A lone tryptophan sits at one edge of this binding site, beside a stretch of helical surface rich in leucine and alanine. The site belongs to a DUF4440 domain-containing protein from Achromobacter, and the binder is a helical minibinder of 64 residues. All the structures and binding effects described here are computed predictions, and none has been measured.

Target sequence: MPDLSSHCQRLALDAHTRIEQWIGTPDAPDSQLADLLENFAPGFSMIAADGQRLSATALPALFASLRGARPGLKIDIDELAVLHADTASVLLSYRERHAWSAGATQRRATVLFTVQAGSQPKWAHLQETWA

Starting binder: MELSIAEIFAEVRRLLRRLRGADDVEEAARELRREYAARGPEAAELFAAFFYVNGPELLRRARR

The predicted pose of the binder on its target:
């Protein structure tokens, strides 16, 4: 029986693979955006790397702006750690590195996952900092 | 969310056209930020997300 923290770690990695494909593929179909949005809880909020607070209503415009923005992008996740876990939530931290032909960036992130019974865990809050 | 996914893509394309065509990108961005804020908090966040992603490159391209 997989525990919730291992499941959320897998979900974080899988989400970044999908994000990598979205940002890296100029002709990614609109349906992939709809699929990405399903990963987020309805009450999702984030602190973007520049310090702005954004809510779930910002996510469609955020991802729409990112489609194909860095063709061939590779995202590497490391330093993945479980900071806290209980029966309904998991707090993870990790380092996220982006590399493409014109550059590279790095940020550190903390993400809270929450779960409702019978459902897959969802991203509930994300904070990122340029590193 | 008041806009469909297709409408959000249209908004993003409109914003790109407005800012890429502007003589003064910084001023146009300030004006657009005010316009979107006047439409309400959801529109303000749409602009904020758009500019978070595109702003740095748009400002770099505007330098002479």
């Amino acid at each position: 029986m997989p525990d919730l923290s291992s499941h959320c770690q897998r979900l974080a990695l899988d989400a970044h693979t999908r994000i990598e494909q979205w940002i890296g593929t100029p002709d990614a179909p609109d349906s992939q955006l709809a699929d990405l949005l399903e990963n987020f809880a309805p009450g999702f909020s984030m602190i973007a790397a520049d310090g702005q607070r954004l809510s779930a209503t910002a996510l469609p415009a955020l991802f729409a702006s990112l489609r194909g923005a860095r063709p061939g992008l590779k995202i590497d996740i490391d330093e993945l750690a479980v900071l806290h876990a209980d029966t309904a939530s998991v707090l993870l931290s990790y380092r996220e590195r982006h590399a493409w032909s014109a550059g590279a960036t790095q940020r550190r992130a903390t993400v809270l996952f929450t779960v409702q019974a019978g459902s897959q865990p969802k991203w509930a809050h994300l904070q990122e900092t340029w590193a | 969310m008041e806009l469909s996914i297709a409408e959000i893509f249209a908004e993003v394309r409109r914003l790109l056209r407005r800012l890429r065509g502007a003589d003064d990108v910084e001023e146009a961005a300030r004006e657009l930020r005010r316009e979107y804020a006047a439409r309400g908090p959801e529109a303000a966040e749409l602009f904020a997300a758009f500019f978070y992603v595109n702003g740095p490159e748009l400002l770099r391209r505007a330098r002479r």

The starting binder uses its first and third helices. From helix 1, I5 rests on target L33 and A34, I8 on target P60 and A61, and F9 among target W22, D30, L33, A64 and R67. From helix 3, E42 lies against target T57, while E45 hydrogen-bonds to target S55 and T57. Binder L46 meets target A61, binder A49 covers target A61 and L62, and binder V53 sits on target S65 and L66. Binder Y52 contacts target A48, D50 and L62 and hydrogen-bonds to the backbone of target A49. Each variant is made from the best design so far, the incumbent, and compared with it.

Y52D/N54T is predicted to bind far worse than the starting design. The short aspartate gives up the tyrosine's packing and backbone hydrogen bond and only grazes target Q52, while T54 loses the asparagine's faint touch on target S65. The binder shifts, bringing I5 onto target L37 but pulling E42 off target T57 and loosening E45 at target S55. Replacing a ring with a negative charge near target D50 is the likelier cause, though the mutations are not separated.

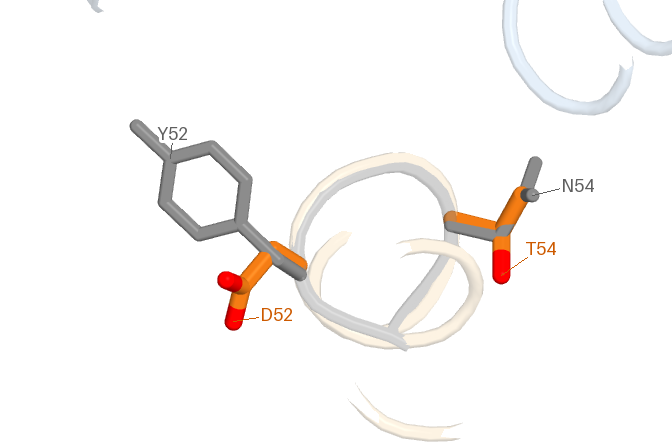
Y52D/N54T with the old binder laid onto the new pose, old side chains in gray and new in orange; target residues, blue in the close-ups, are too distant to be drawn here. Here and below, any dashes link polar atoms that lie close in one sampled model; some don't hold up in repeat predictions, and the text doesn't count them.

With E42T/A49F, the design is much less likely to bind, by the model. Binder E42 and A49 normally touch target T57 and the A61/L62 pair respectively, but the variant cannot be placed reliably, so its contacts are unknown. A phenyl ring may be too large where a methyl group already reaches the target helix.

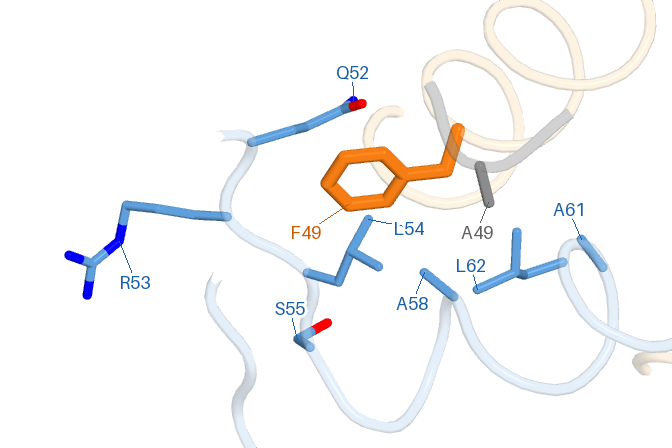
Binder A49F, with nearby target residues including L54, A58, A61 and L62.

E42W/A49M, at the same positions, is expected to be a far weaker binder. Again no trustworthy arrangement replaces the contacts with target T57, A61 and L62. Methionine is more flexible than phenylalanine but still much longer than alanine, so crowding is plausible, and the bulky tryptophan at position 42 could contribute.

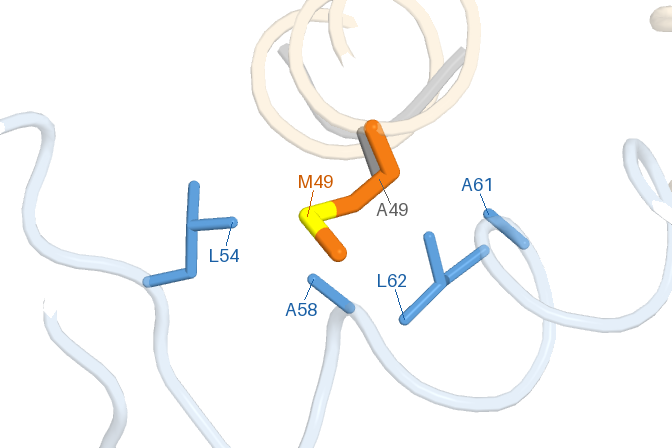
Binder A49M beside target L54, A58, A61 and L62.

For A49Q/Y52K, the prediction is much worse binding. Both original side chains lie against target L62, and without them the model finds no convincing complex. A polar amide and a charged amine are probably poor cover for that leucine, and either or both could be responsible.

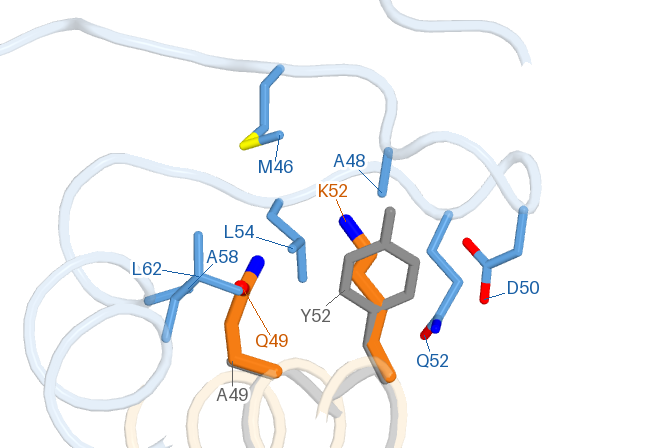
A49Q/Y52K laid onto the earlier design's pose, near target A48, D50, Q52, L54, A58 and L62.

I5L is predicted to bind better, and it becomes the incumbent. Isoleucine at this helix 1 position touches target L33 and A34, whereas leucine keeps only A34, so the contacts do not explain the gain. Leucine generally suits a helix better than the beta-branched isoleucine, which may help while keeping the position hydrophobic.

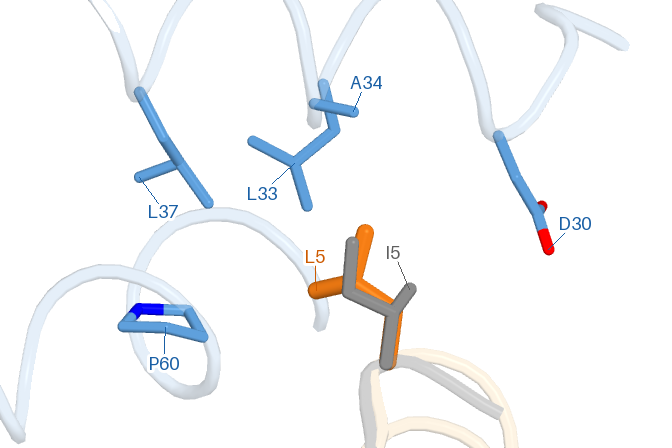
Binder I5L among target D30, L33, A34, L37 and P60.

Against the new incumbent, F9Y/A48I is expected to be a weaker binder. Tyrosine keeps the phenylalanine's contacts with target W22, D30, A64 and R67 and adds a hydrogen bond to D30. Binder I48 settles onto target Q52 and L54, which the alanine hardly reaches. Elsewhere, binder E45 gains target L54 and binder N54 hydrogen-bonds to target S65. These added contacts do not account for the decline, although the cost of taking the new hydroxyl out of water might.

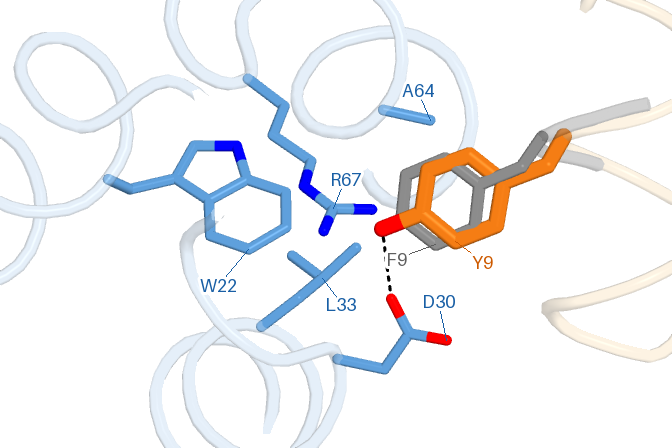
Binder F9Y with target W22, D30, L33, A64 and R67.

A6K leaves predicted binding about the same, so the incumbent stays. The alanine on helix 1 has no lasting contact with the target, and lysine merely brushes target D30. Opposite charges that meet so loosely, presumably surrounded by water, tend to contribute little.

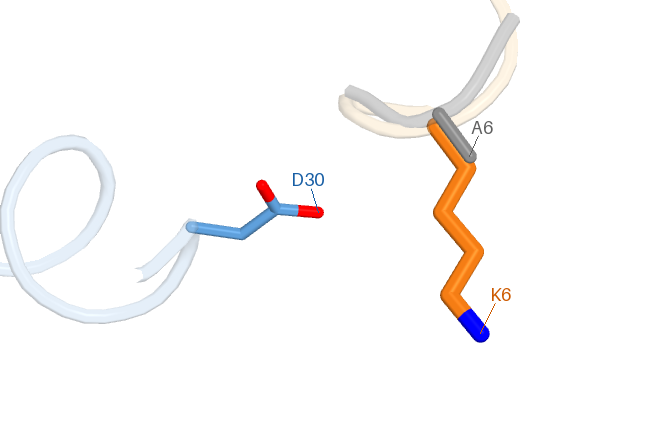
Binder A6K and target D30.

I8T is about as likely to bind as the incumbent, by the model, and is not kept. Threonine sits on target P60 and A61 as isoleucine does, perhaps because it retains the branched shape and a methyl group. Binder L5, E45 and A49 pick up target P60, L54 and A58 respectively, with no net benefit.

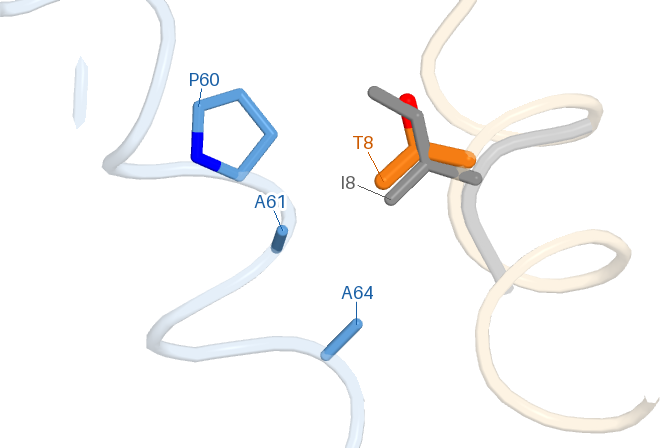
Binder I8T next to target P60, A61 and A64.

The E42M/A48L variant is predicted to bind worse. Methionine loses the glutamate's contact with target T57, and binder L48 only skims target Q52, where alanine skims both Q52 and L54. Helix 3 thus gains hydrophobic surface that apparently finds nothing to bury itself against, while giving up an existing contact.

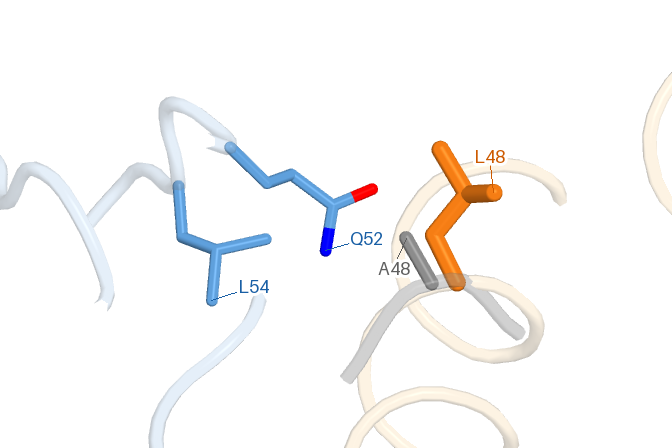
Binder A48L near target Q52 and L54.

I8R/Y52M makes the design far less likely to bind, by the model. No dependable binding mode emerges to compare with I8 on target P60 and A61, or with Y52 on target A48, D50 and L62. Methionine lacks the tyrosine's ring and hydroxyl, and arginine brings a long charged chain to a small nonpolar patch. Since threonine is tolerated at position 8, losing isoleucine alone is unlikely to be the explanation.

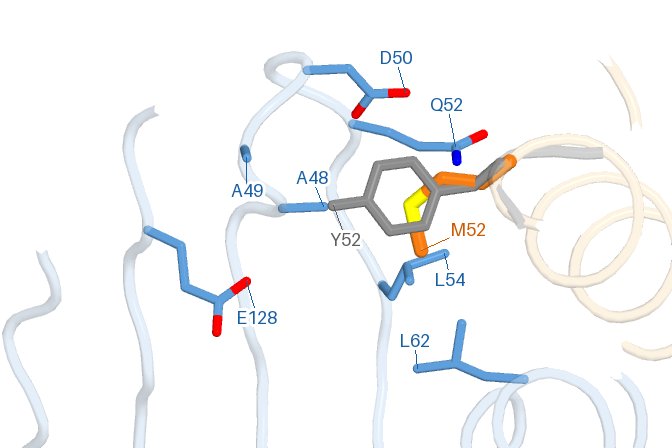
Binder Y52M, with target residues including A48, A49, D50, Q52 and L62.

E11S is expected to be a much weaker binder. Neither glutamate nor serine at this helix 1 position stays in touch with the target, so the interface offers no explanation. Serine is a poorer helix former, and the glutamate may also pair with positive charges within the binder, but both ideas are inferences.

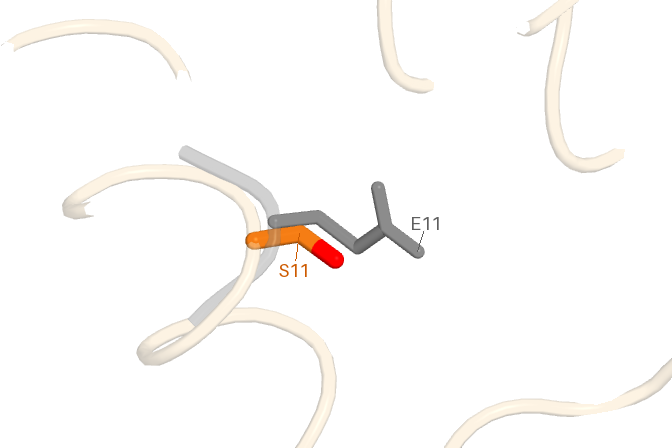
Binder E11S, with no target residue near enough to be drawn.

With E45S, predicted binding is worse. The glutamate on helix 3 hydrogen-bonds to the backbone and side chain of target S55 and to target T57, whereas serine makes only glancing contact with target T57 and A58. Binder A49 gains target A58, but binder Y52 loses its bond to the target A49 backbone. Serine is polar, yet it seems too short to reach the glutamate's partners.

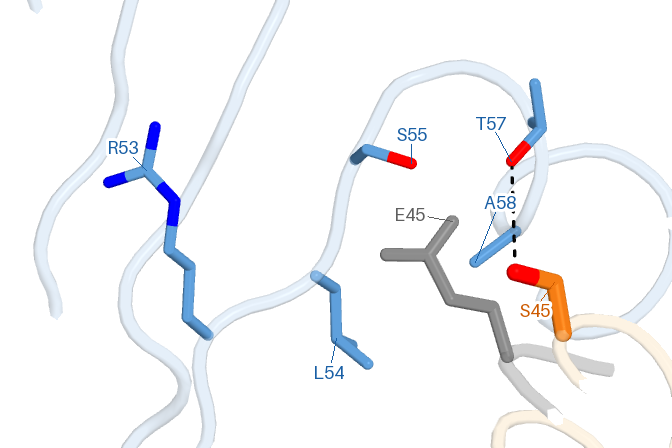
Binder E45S alongside target R53, L54, S55, T57 and A58.

The model makes F9W/F50Y much less likely to bind. In the incumbent, F9 fits among target W22, D30, A64 and R67, and F50 on helix 3 just reaches target S65. The variant has no reliable placement. An indole may overfill the space beside target W22, or the added hydroxyl at position 50 may disturb the binder's own packing.

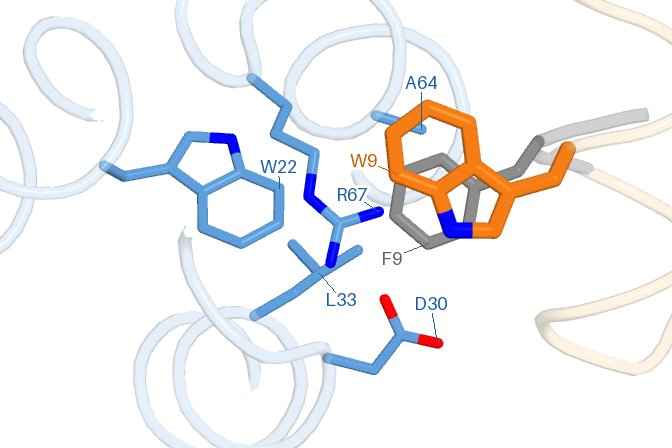
Binder F9W amid target W22, D30, L33, A64 and R67.

F50A on its own is predicted to bind far worse. Alanine keeps the same marginal touch on target S65, and binder L5 and V12 even gain target P60 and A61, so lost contacts are not the cause. The phenyl ring more plausibly supports the binder's core, holding the helices in the arrangement that meets the target.

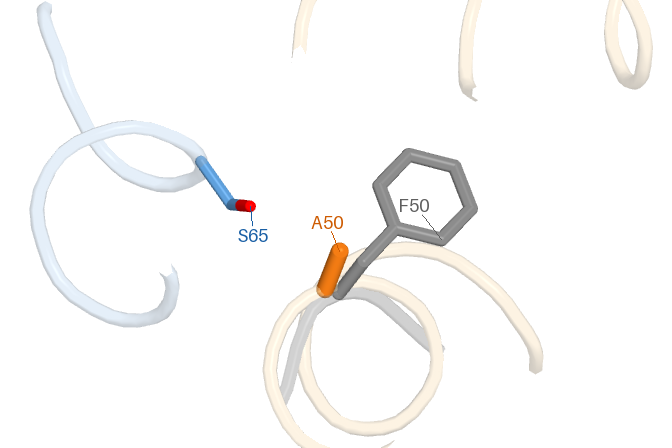
Binder F50A and target S65.

F9L/A49V is expected to be a stronger binder, and both mutations join I5L in the incumbent. Leucine keeps target W22, D30 and A64 and trades R67 for the hydrophobic L33. Valine keeps target A61 and L62 and adds A58. Around them, binder L5 reaches target L37, binder Y52 hydrogen-bonds to target D50, and binder E45 leaves target S55 to lie against T57. Compact aliphatic side chains appear to fit both spots, with valine filling space that the longer residues tried at 49 may overrun. Neither mutation can be credited alone.

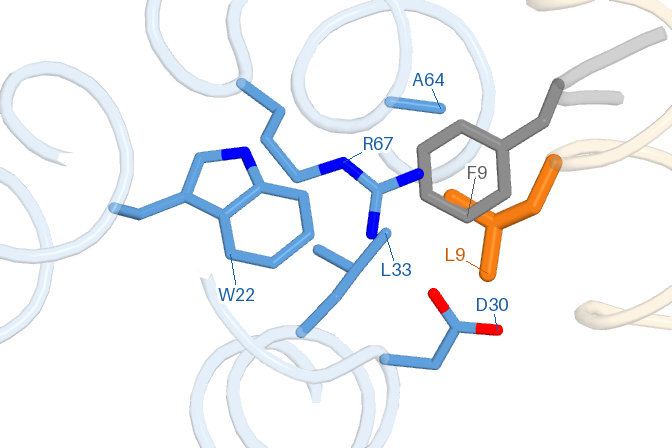
Binder F9L surrounded by target W22, D30, L33, A64 and R67.

R61A is predicted to bind about as well as this incumbent and is not carried forward. The position lies near the end of helix 3, where neither arginine nor alanine makes a persistent target contact, so its charge appears dispensable.

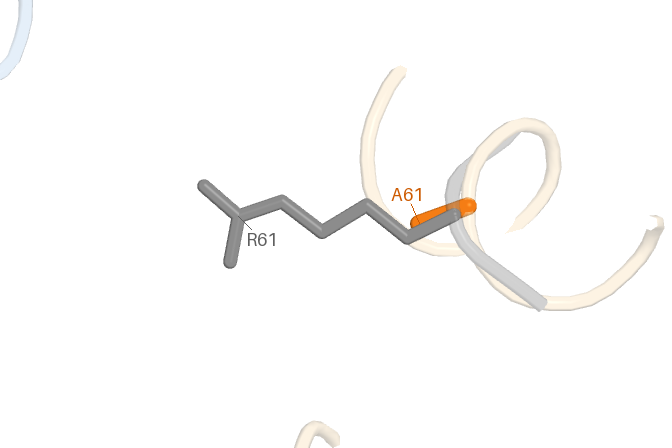
Binder R61A, with no target residue within drawing distance.

For V12I/V49A, the model expects a far weaker binder. On helix 1, isoleucine extends the valine's contact with target A64 to A61 and S65, while alanine at 49 lets go of target A58. Binder E45 regains target S55, but L5 loses target L37 and L9 loses target W22 and L33. Alanine at 49 serves in the earlier incumbents, so the larger residue at 12 may be propping helix 1 away from its hydrophobic patch. Alternatively, L9 may depend on V49.

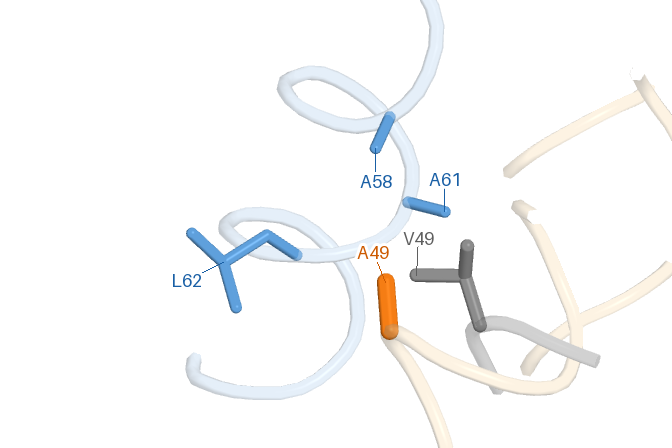
Binder V49A facing target A58, A61 and L62.

L46P is much less likely to bind, by the model. The leucine makes only slight contact with target A61, and proline lands on target T57 as the binder shifts. Binder V12 gains target A61 and S65, E45 switches its hydrogen bond from target T57 to S55, and L9 comes off target W22 and L33. Proline has no backbone NH to donate within a helix, so it probably distorts helix 3, with effects that spread across the interface.

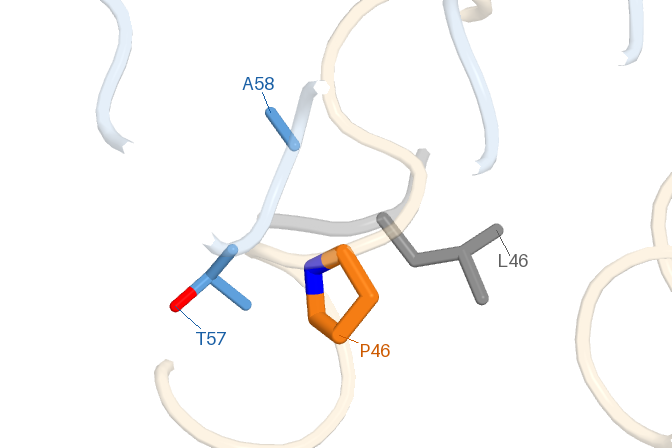
L46P with the old binder laid onto the new pose, near target T57 and A58.

I8T, now in the presence of L9 and V49, brings essentially no change in predicted binding, and the incumbent keeps isoleucine. Threonine again preserves the contacts with target P60 and A61. The same result in two backgrounds suggests that a small branched side chain is enough here.

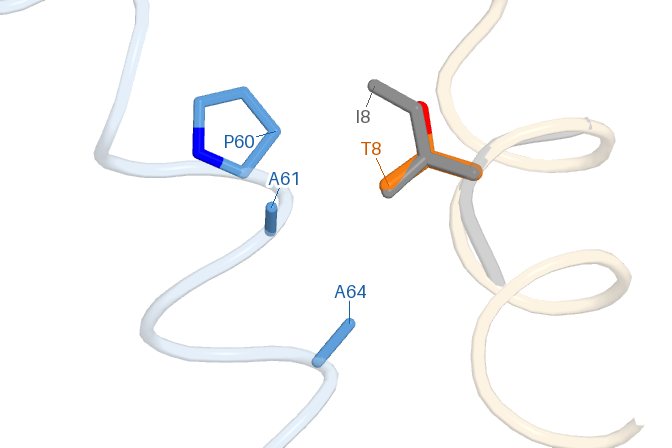
Binder I8T against target P60, A61 and A64.

The best design overall is I5L/F9L/A49V, which is predicted to bind far better than the start and has a confidently modelled interface.

Final binder: MELSLAEILAEVRRLLRRLRGADDVEEAARELRREYAARGPEAAELFAVFFYVNGPELLRRARR

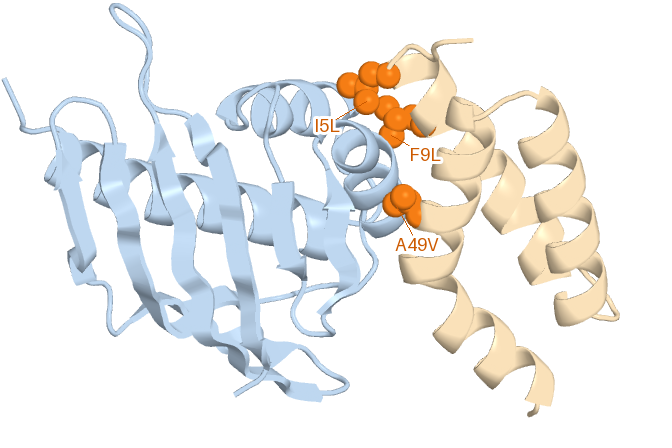
The whole final complex, with the target in pale blue, the binder in pale orange and the side chains of I5L/F9L/A49V as orange spheres.

For this target, the predictions favor moderately sized aliphatic side chains laid against its helices. On binder helix 1, that means leucine at 5 against target L33, A34 and L37, and leucine at 9 against target W22, D30, L33 and A64. Isoleucine or threonine at 8 covers target P60 and A61, and valine at 12 meets target A64. Binder R13 sits near the like charge of target R67, a possible liability that no variant tests.

On helix 3, they favor valine at 49 over target A58, A61 and L62, with the unchanged V53 on target S65 and L66. The polar contacts come from a glutamate at 45, long enough to hydrogen-bond to target T57, and a tyrosine at 52, which bonds to target D50 while lying against target Q52 and L62. The preferences at 9, 12, 49 and 52 rest on paired mutations and are correspondingly less certain.

The predictions argue against larger aromatics at 9, long side chains at 49, replacing the tyrosine at 52, serine at 45 and proline at 46. Variants with extra hydrophobic bulk at 12, 42 or 48 also fare worse, even when they add contacts. The model favors keeping binder E11 and F50 as well, since they have little or no contact with the target yet may hold the binding surface in shape.